The target was a Lentilactobacillus oxidoreductase of the short chain dehydrogenase/reductase family.

Target sequence: MMSNKIAVVTNAADGIGLAISKKLMDRGIQVVAAGDNKDALGEVSHDYKLFDGQYVDATNEAAVKNFVEYVVDSYGQINYSFQIAADSQFGLIVKRRLADWNYMINLVLSGVFSFVKYVGRQMKRQQSGQIVNISSLAAHVQSYDPKDYSAIKSAISLFTKSAALELEEDNIQVNTIIPGIVRKKSVVKTSTGRPLAEQKRLSVKRPADPEEIAGPAIFLTSDEASYINGTTLVVDGGWEITGYPDVKV

Starting minibinder sequence: MIRLPNGIFSFEFTFEVMDLFREKGYSDIQALLTLYAIYKNPKVKVDNAEDVYDYFLKLIKEEES

Predicted complex (target, then binder):
Amino acid sequence: MMSNKIAVVTNAADGIGLAISKKLMDRGIQVVAAGDNKDALGEVSHDYKLFDGQYVDATNEAAVKNFVEYVVDSYGQINYSFQIAADSQFGLIVKRRLADWNYMINLVLSGVFSFVKYVGRQMKRQQSGQIVNISSLAAHVQSYDPKDYSAIKSAISLFTKSAALELEEDNIQVNTIIPGIVRKKSVVKTSTGRPLAEQKRLSVKRPADPEEIAGPAIFLTSDEASYINGTTLVVDGGWEITGYPDVKV
Amino acid sequence: MIRLPNGIFSFEFTFEVMDLFREKGYSDIQALLTLYAIYKNPKVKVDNAEDVYDYFLKLIKEEES
């Protein structure tokens, strides 16, 4: 009966993950979401018939494995998988000591690679699938040396190439998006309804809305992207080139 | 097995390295950065995940100098 595609989306109760989930559901795709905010997942699951929100502690690898098994047991397959690293809110990241930087990176990327591991193994059994990672690395650019950012981006790119090349024979595409700074919600309102960032810093660049990352992510799973594999796509409005303005110093 | 024909570390070996780094109290990104550093320096011999971890320890010791 179910002829619809099945998508896994992590951190799907808000931000980029919710935006991706809404675009998928608008296309009739069943979303199985993994996240650590049980109440928020429940609210979205209540509001959307095609949203199956599951509590998953992504730092627990066994929980990630069990989640992938749940999806297969319940829906039969995984056609698309979106691993979204946790985003920091715009303007909350300040210059930090090195120890703080390592902590923040671990928090942001927590569980992303565990999901890729188990989803990739499942898609290998299926001989089909598309994996898109959203690695919110550039949101911390003001917190570290540009050389460190470049090295981390290159390491993620190498991982993307490794997965893409090895899984290519299994008819699996693997790509990564590195977003710039992204609003946690489409608009963060003050008591007057104005975004906080607009009041303190005006620049030629602004934070992205989550939908501006979701669009490229969905495109990478489309038929029109069939010849795109192993790429790392920076989606930051050009800020990597010019640097972010100092919004909260 | 550890490397694909083009010299990039295999997908499965990458996860073996990540598993070891987590066991030692380190992150997935630290594992990836170490694999990237070895990829850029092909003279570093890697026969198993412990070799990657040993190289990581060497790298952080050098930074402390």

All structures and binding outcomes here are predictions from computed models, not measurements.

In round 1, the binder swap S27T was predicted to leave the stability of the complex essentially unchanged. Serine and threonine, both small hydroxyl-bearing residues, rested against target N106 from this loop position. The neighboring binder residue D28 gained a hydrogen bond to target S110 without evident benefit, and the starting design remained the incumbent.

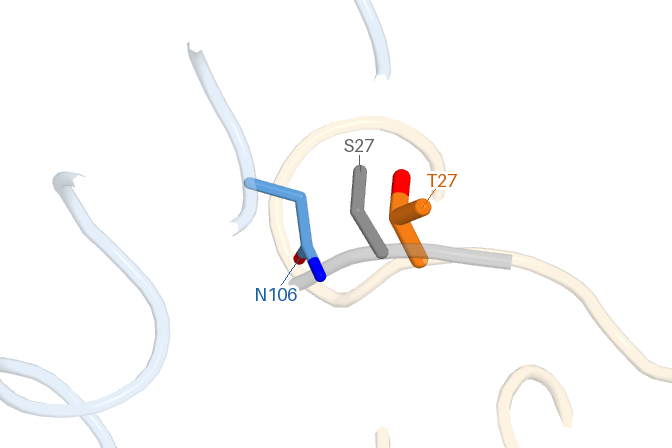
Binder swap S27T beside target N106, with the old side chain in gray, the new one in orange and the target in blue. These views use one predicted model apiece and draw its polar contacts as dashes; a bond that most other predictions lack is treated as absent in the text.

Round 2 tested F11W/Y39D, which was predicted to destabilize the complex severely. In the binder's first helix, F11 had nestled among target V116, F159, A163, E166 and L167, with backbone hydrogen bonds to S162 and E166. Binder Y39, in the second helix, had leaned on target L158. The variant could not be placed reliably and was dropped. Tryptophan may have been too bulky, or aspartate too polar beside a leucine, but the effects were not separated.

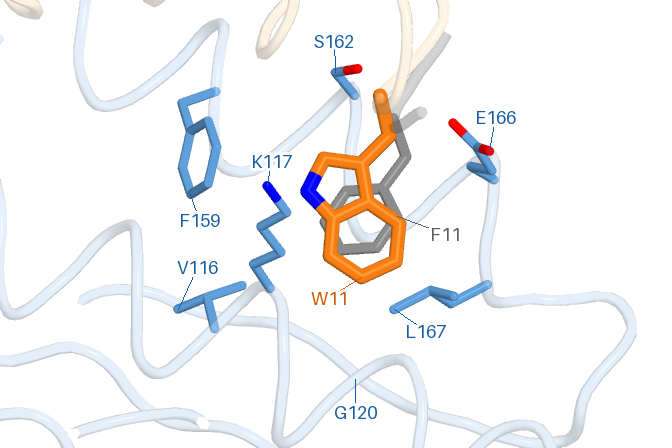
Binder swap F11W among target residues including V116, F159, S162, E166 and L167.

S10G, in round 3, was predicted to stabilize the complex and gave a new incumbent. This loop residue, just ahead of the binder's first helix, only grazed target S162 and E166 before and after the swap, so the contacts did not explain the gain. Glycine allows backbone angles that other residues disfavor, which may have eased the turn into the helix.

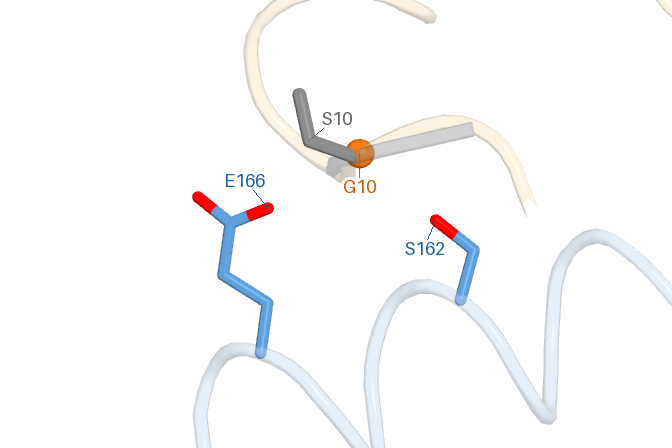
Binder swap S10G near target S162 and E166.

Round 4 combined S27T/Y36D/D47E, with a predicted stabilization that carried all three swaps forward. In the binder's second helix, D36 kept the tyrosine's hydrogen bond to target S154 and its contacts with A155 and L158, suggesting that a ring was unnecessary there. Binder T27 stayed against target N106 but lacked the hydrogen bond that serine made in the incumbent, while loop position 47 had no persistent contact in either form.

Elsewhere, the backbones of binder G10 and D28 gained hydrogen bonds to target S162 and N106, respectively. Binder I29 reached target N102, and binder F11 lost touch with target F159. No single swap could be credited, although S27T alone had been neutral earlier.

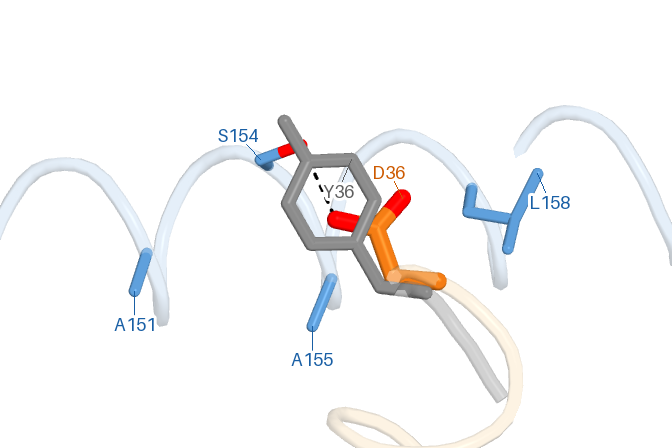
Binder swap Y36D with target A151, S154, A155 and L158.

For P5I/F15D in round 5, the prediction was a large destabilization. Binder P5, on the first strand, had only skimmed target L165, whereas F15, in the first helix, had lain against target F113, K117 and F159. No dependable binding arrangement emerged, and the incumbent stood. Replacing a ring with a carboxylate beside aromatic target residues was the likelier cause, though losing the proline may have contributed.

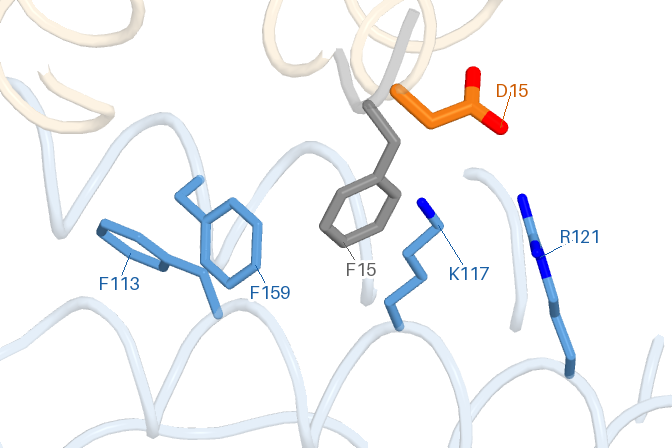
Binder swap F15D, overlaid on the earlier design's pose, with target F113, K117, R121 and F159.

In round 6, D28H was predicted to destabilize the complex and was not kept. At the start of the binder's second helix, histidine preserved both the backbone hydrogen bond to target N106 and the contact with target F113, leaving the loss unexplained at the interface. Aspartate is often favorable at the amino end of a helix, so it may have supported the binder's own structure.

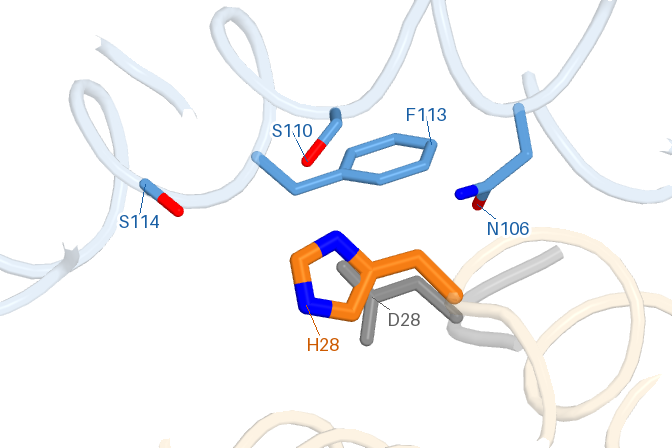
Binder swap D28H alongside target N106, S110, F113 and S114.

P5L/T14R/D36N followed in round 7 and was predicted to destabilize the complex greatly. In the incumbent, binder P5 had brushed target L165, T14 in the first helix had met target F159, and D36 had hydrogen-bonded to target S154. The variant was discarded, its placement too uncertain to assign new contacts. A long, charged arginine plausibly fitted poorly against target F159, but the other swaps could not be excluded.

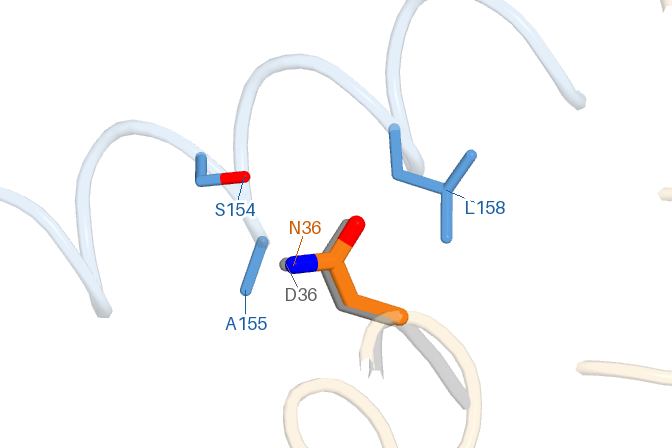
Binder swap D36N, superimposed on the earlier design's pose, with target S154, A155 and L158.

Round 8 introduced N6S/L32G/L33E, for which a steep loss of stability was predicted. Binder N6, in a loop, had made only glancing contact with target L165. In the second helix, however, L32 had covered target F113, A155 and F159, and L33 had covered target A151, I152 and A155. The variant found no credible fit and was set aside. Removing one leucine side chain and replacing the other with a charge probably spoiled this nonpolar face, and glycine may also have weakened the helix.

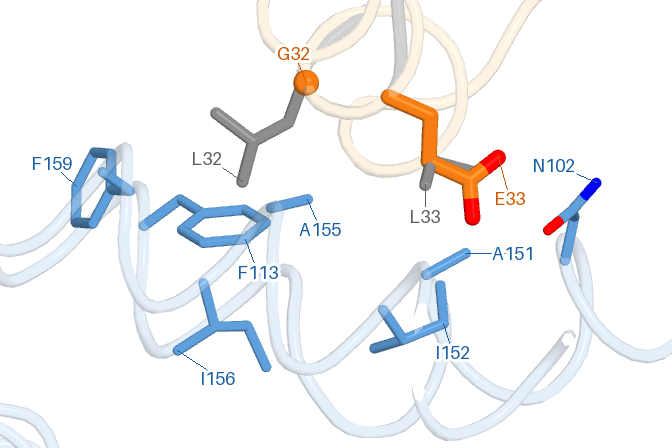
Binder swaps L32G/L33E, overlaid on the earlier design's pose, with target residues including F113, A151, I152, A155 and F159.

F9P/I29V, in round 9, was predicted to stabilize the complex, and both swaps entered the incumbent. On the binder's second strand, proline retained the backbone hydrogen bond to target S162 and added a nonpolar contact with L158. In the second helix, valine exchanged the isoleucine's contacts with target N102 and I152 for I105 and L109, while remaining hydrogen-bonded through its backbone to N106. Binder P5 also settled against target L165, and binder F11 regained target F159. Proline may have held the backbone in a suitable shape, but neither swap was tested alone.

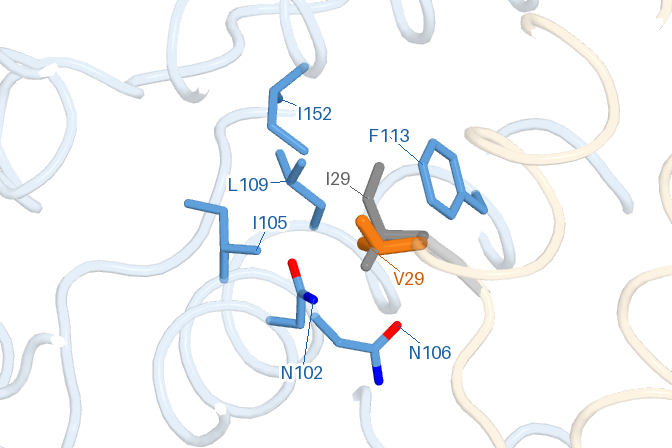
Binder swap I29V among target N102, I105, N106, L109, F113 and I152.

Round 10 tested L4Q, which was predicted to destabilize the complex. On the binder's first strand, glutamine stayed against target L165 and E166 and added hydrogen bonds to the backbone of S162 and E166. Binder T14 also gained a hydrogen bond to target S162, while target F159 gained contact with binder M18 and lost it with F11. The new bonds may not have repaid the cost of stripping water from an amide, and leucine was retained.

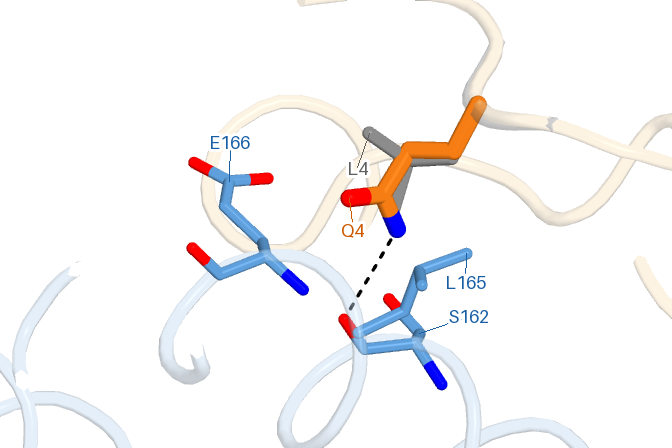
Binder swap L4Q next to target S162, L165 and E166.

With M18F/V29I in round 11, the complex was predicted to gain stability, and the variant became the incumbent. In the binder's first helix, F18 met target F113 as methionine had, now pairing one aromatic ring with another. The restored I29 returned to target N102 and I152, leaving I105 and L109, and binder F11 again lost target F159. The ring pairing was a plausible source of the gain, though it was not isolated. Because position 29 had changed in both directions within favorable pairs, its preferred residue remained unresolved.

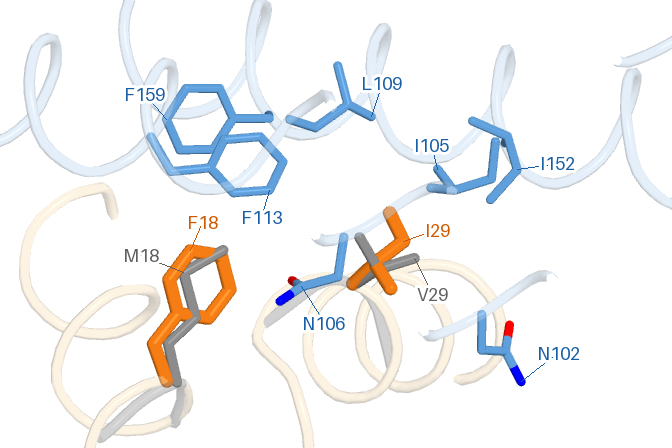
Binder swaps M18F/V29I with target residues including N102, N106, F113, I152 and F159.

In round 12, F11G/R22Q/D36R was predicted to destabilize the complex sharply and was rejected. The swaps removed the binder ring lodged among target V116, A163, E166 and L167, along with the first-helix charge that formed a salt bridge to target E61. They also put a long cation where binder D36 had bonded to target S154. Any of these could have mattered, and the variant gave no trustworthy bound structure to distinguish them.

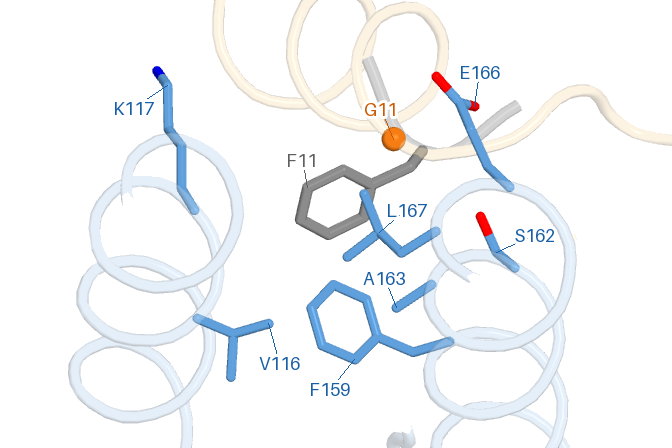
Binder swap F11G, superimposed on the earlier design's pose, with target residues including V116, A163, E166 and L167.

G10Y, in round 13, brought a large predicted destabilization, so glycine stayed. Tyrosine lay against target E166, but the loop residue's backbone hydrogen bond to target S162 disappeared, as did the contact between binder L4 and target E166. Binder F11 gained contacts with target K117 and F159, and binder E12 a backbone hydrogen bond to target E166, without compensating. A bulky side chain probably disturbed the loop's close approach to the target helix.

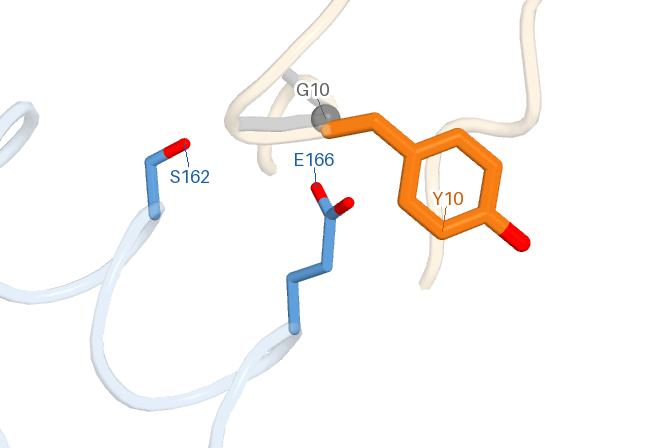
Binder swap G10Y beside target S162 and E166.

Round 14 paired P9M/T14V, which was predicted to destabilize the complex strongly. Methionine lost the proline's contact with target L158 and its backbone hydrogen bond to S162, whereas valine still met target F159 as threonine had. Binder L4 also parted from target L165 and E166, and binder I8 from target L158, despite gains at binder F11, E12 and I29. This pattern suggested that the strands had loosened from the target, although loss of the threonine hydroxyl could also have counted. The incumbent was unchanged.

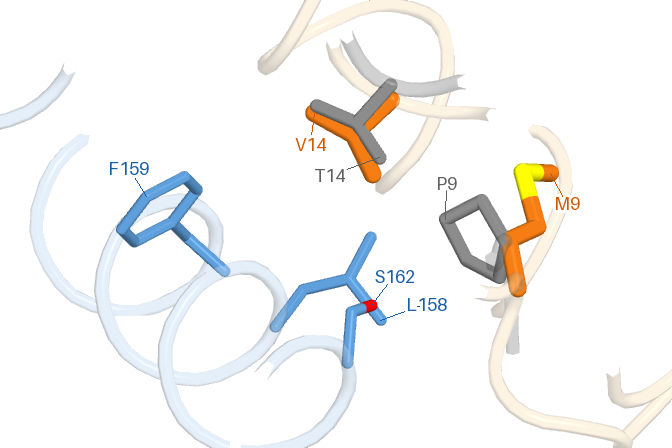
Binder swaps P9M/T14V with target L158, F159 and S162.

For F11S/D36G in round 15, severe destabilization was predicted, and neither swap was adopted. Serine was presumably too small and polar to replace binder F11 against target V116, A163 and L167. Glycine offered no side chain to target S154, A155 or L158 and may have loosened the second helix. Both explanations remained tentative, since the variant's position on the target was unresolved.

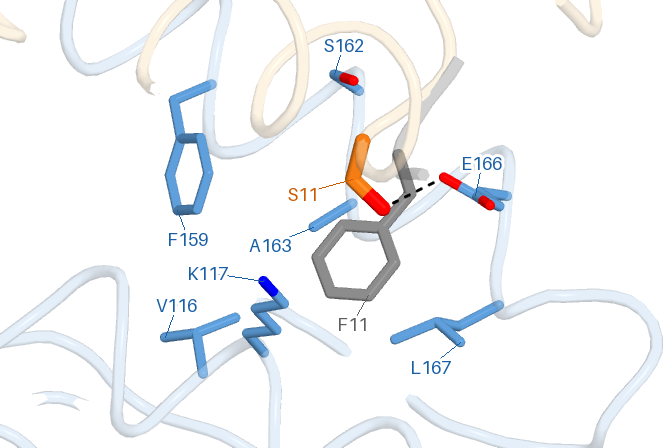
Binder swap F11S among target residues including V116, S162, A163, E166 and L167.

In round 16, G10I was predicted to destabilize the complex heavily and was discarded. Isoleucine scarcely reached target S162 and E166, and the backbone hydrogen bond to S162 was lost, as with tyrosine. Binder L4 lost target E166 and binder F15 lost target F113, while additions at binder F11, E12 and I29 did not offset the damage. Glycine had outperformed serine, tyrosine and isoleucine, consistent with a turn that suited the absence of a side chain.

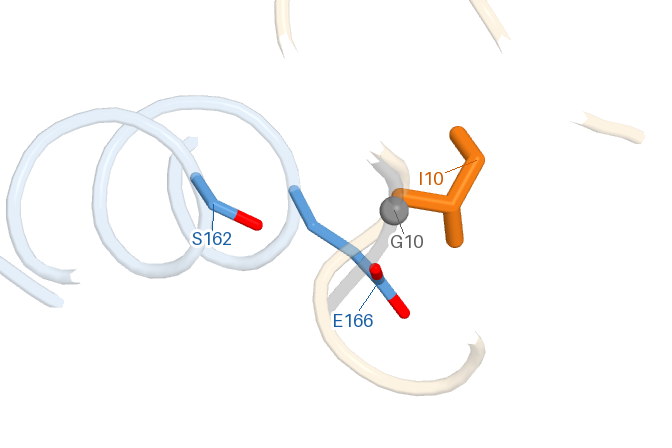
Binder swap G10I near target S162 and E166.

The best design was the incumbent from round 11. It carried F9P/S10G/M18F/S27T/Y36D/D47E and was predicted to form a far more stable complex than the starting design, with a confidently modeled interface.

Final minibinder sequence: MIRLPNGIPGFEFTFEVFDLFREKGYTDIQALLTLDAIYKNPKVKVENAEDVYDYFLKLIKEEES

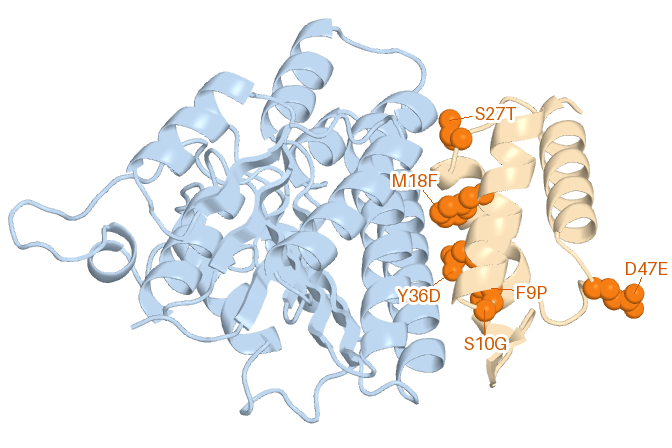
The whole final complex, with the target in pale blue, the binder in pale orange and side chains that differ from the start as orange spheres.

Overall, the predictions favored a nonpolar binder face against the target's helices. Binder F11 occupied the site formed by target V116, A163, E166 and L167, and the rings of binder F15 and F18 met target F113. Binder L32 and L33, with isoleucine or valine at 29, supplied aliphatic contacts around target I152, A155 and N106. Along target L158 to E166, the favored binder had leucine at 4, isoleucine at 8, proline at 9 and glycine at 10, with backbone hydrogen bonds to target S162.

Polar contacts accompanied this core: binder E12 and R22 paired with target R121 and E61, and binder D36 with target S154, although their individual worth was not established. Single swaps argued against bulk at binder position 10, glutamine at 4 and histidine in place of D28. Combined swaps argued, less specifically, against replacing F11, truncating L32 or placing charges at 14, 15, 33 or 39. Added hydrogen bonds alone did not ensure greater predicted stability.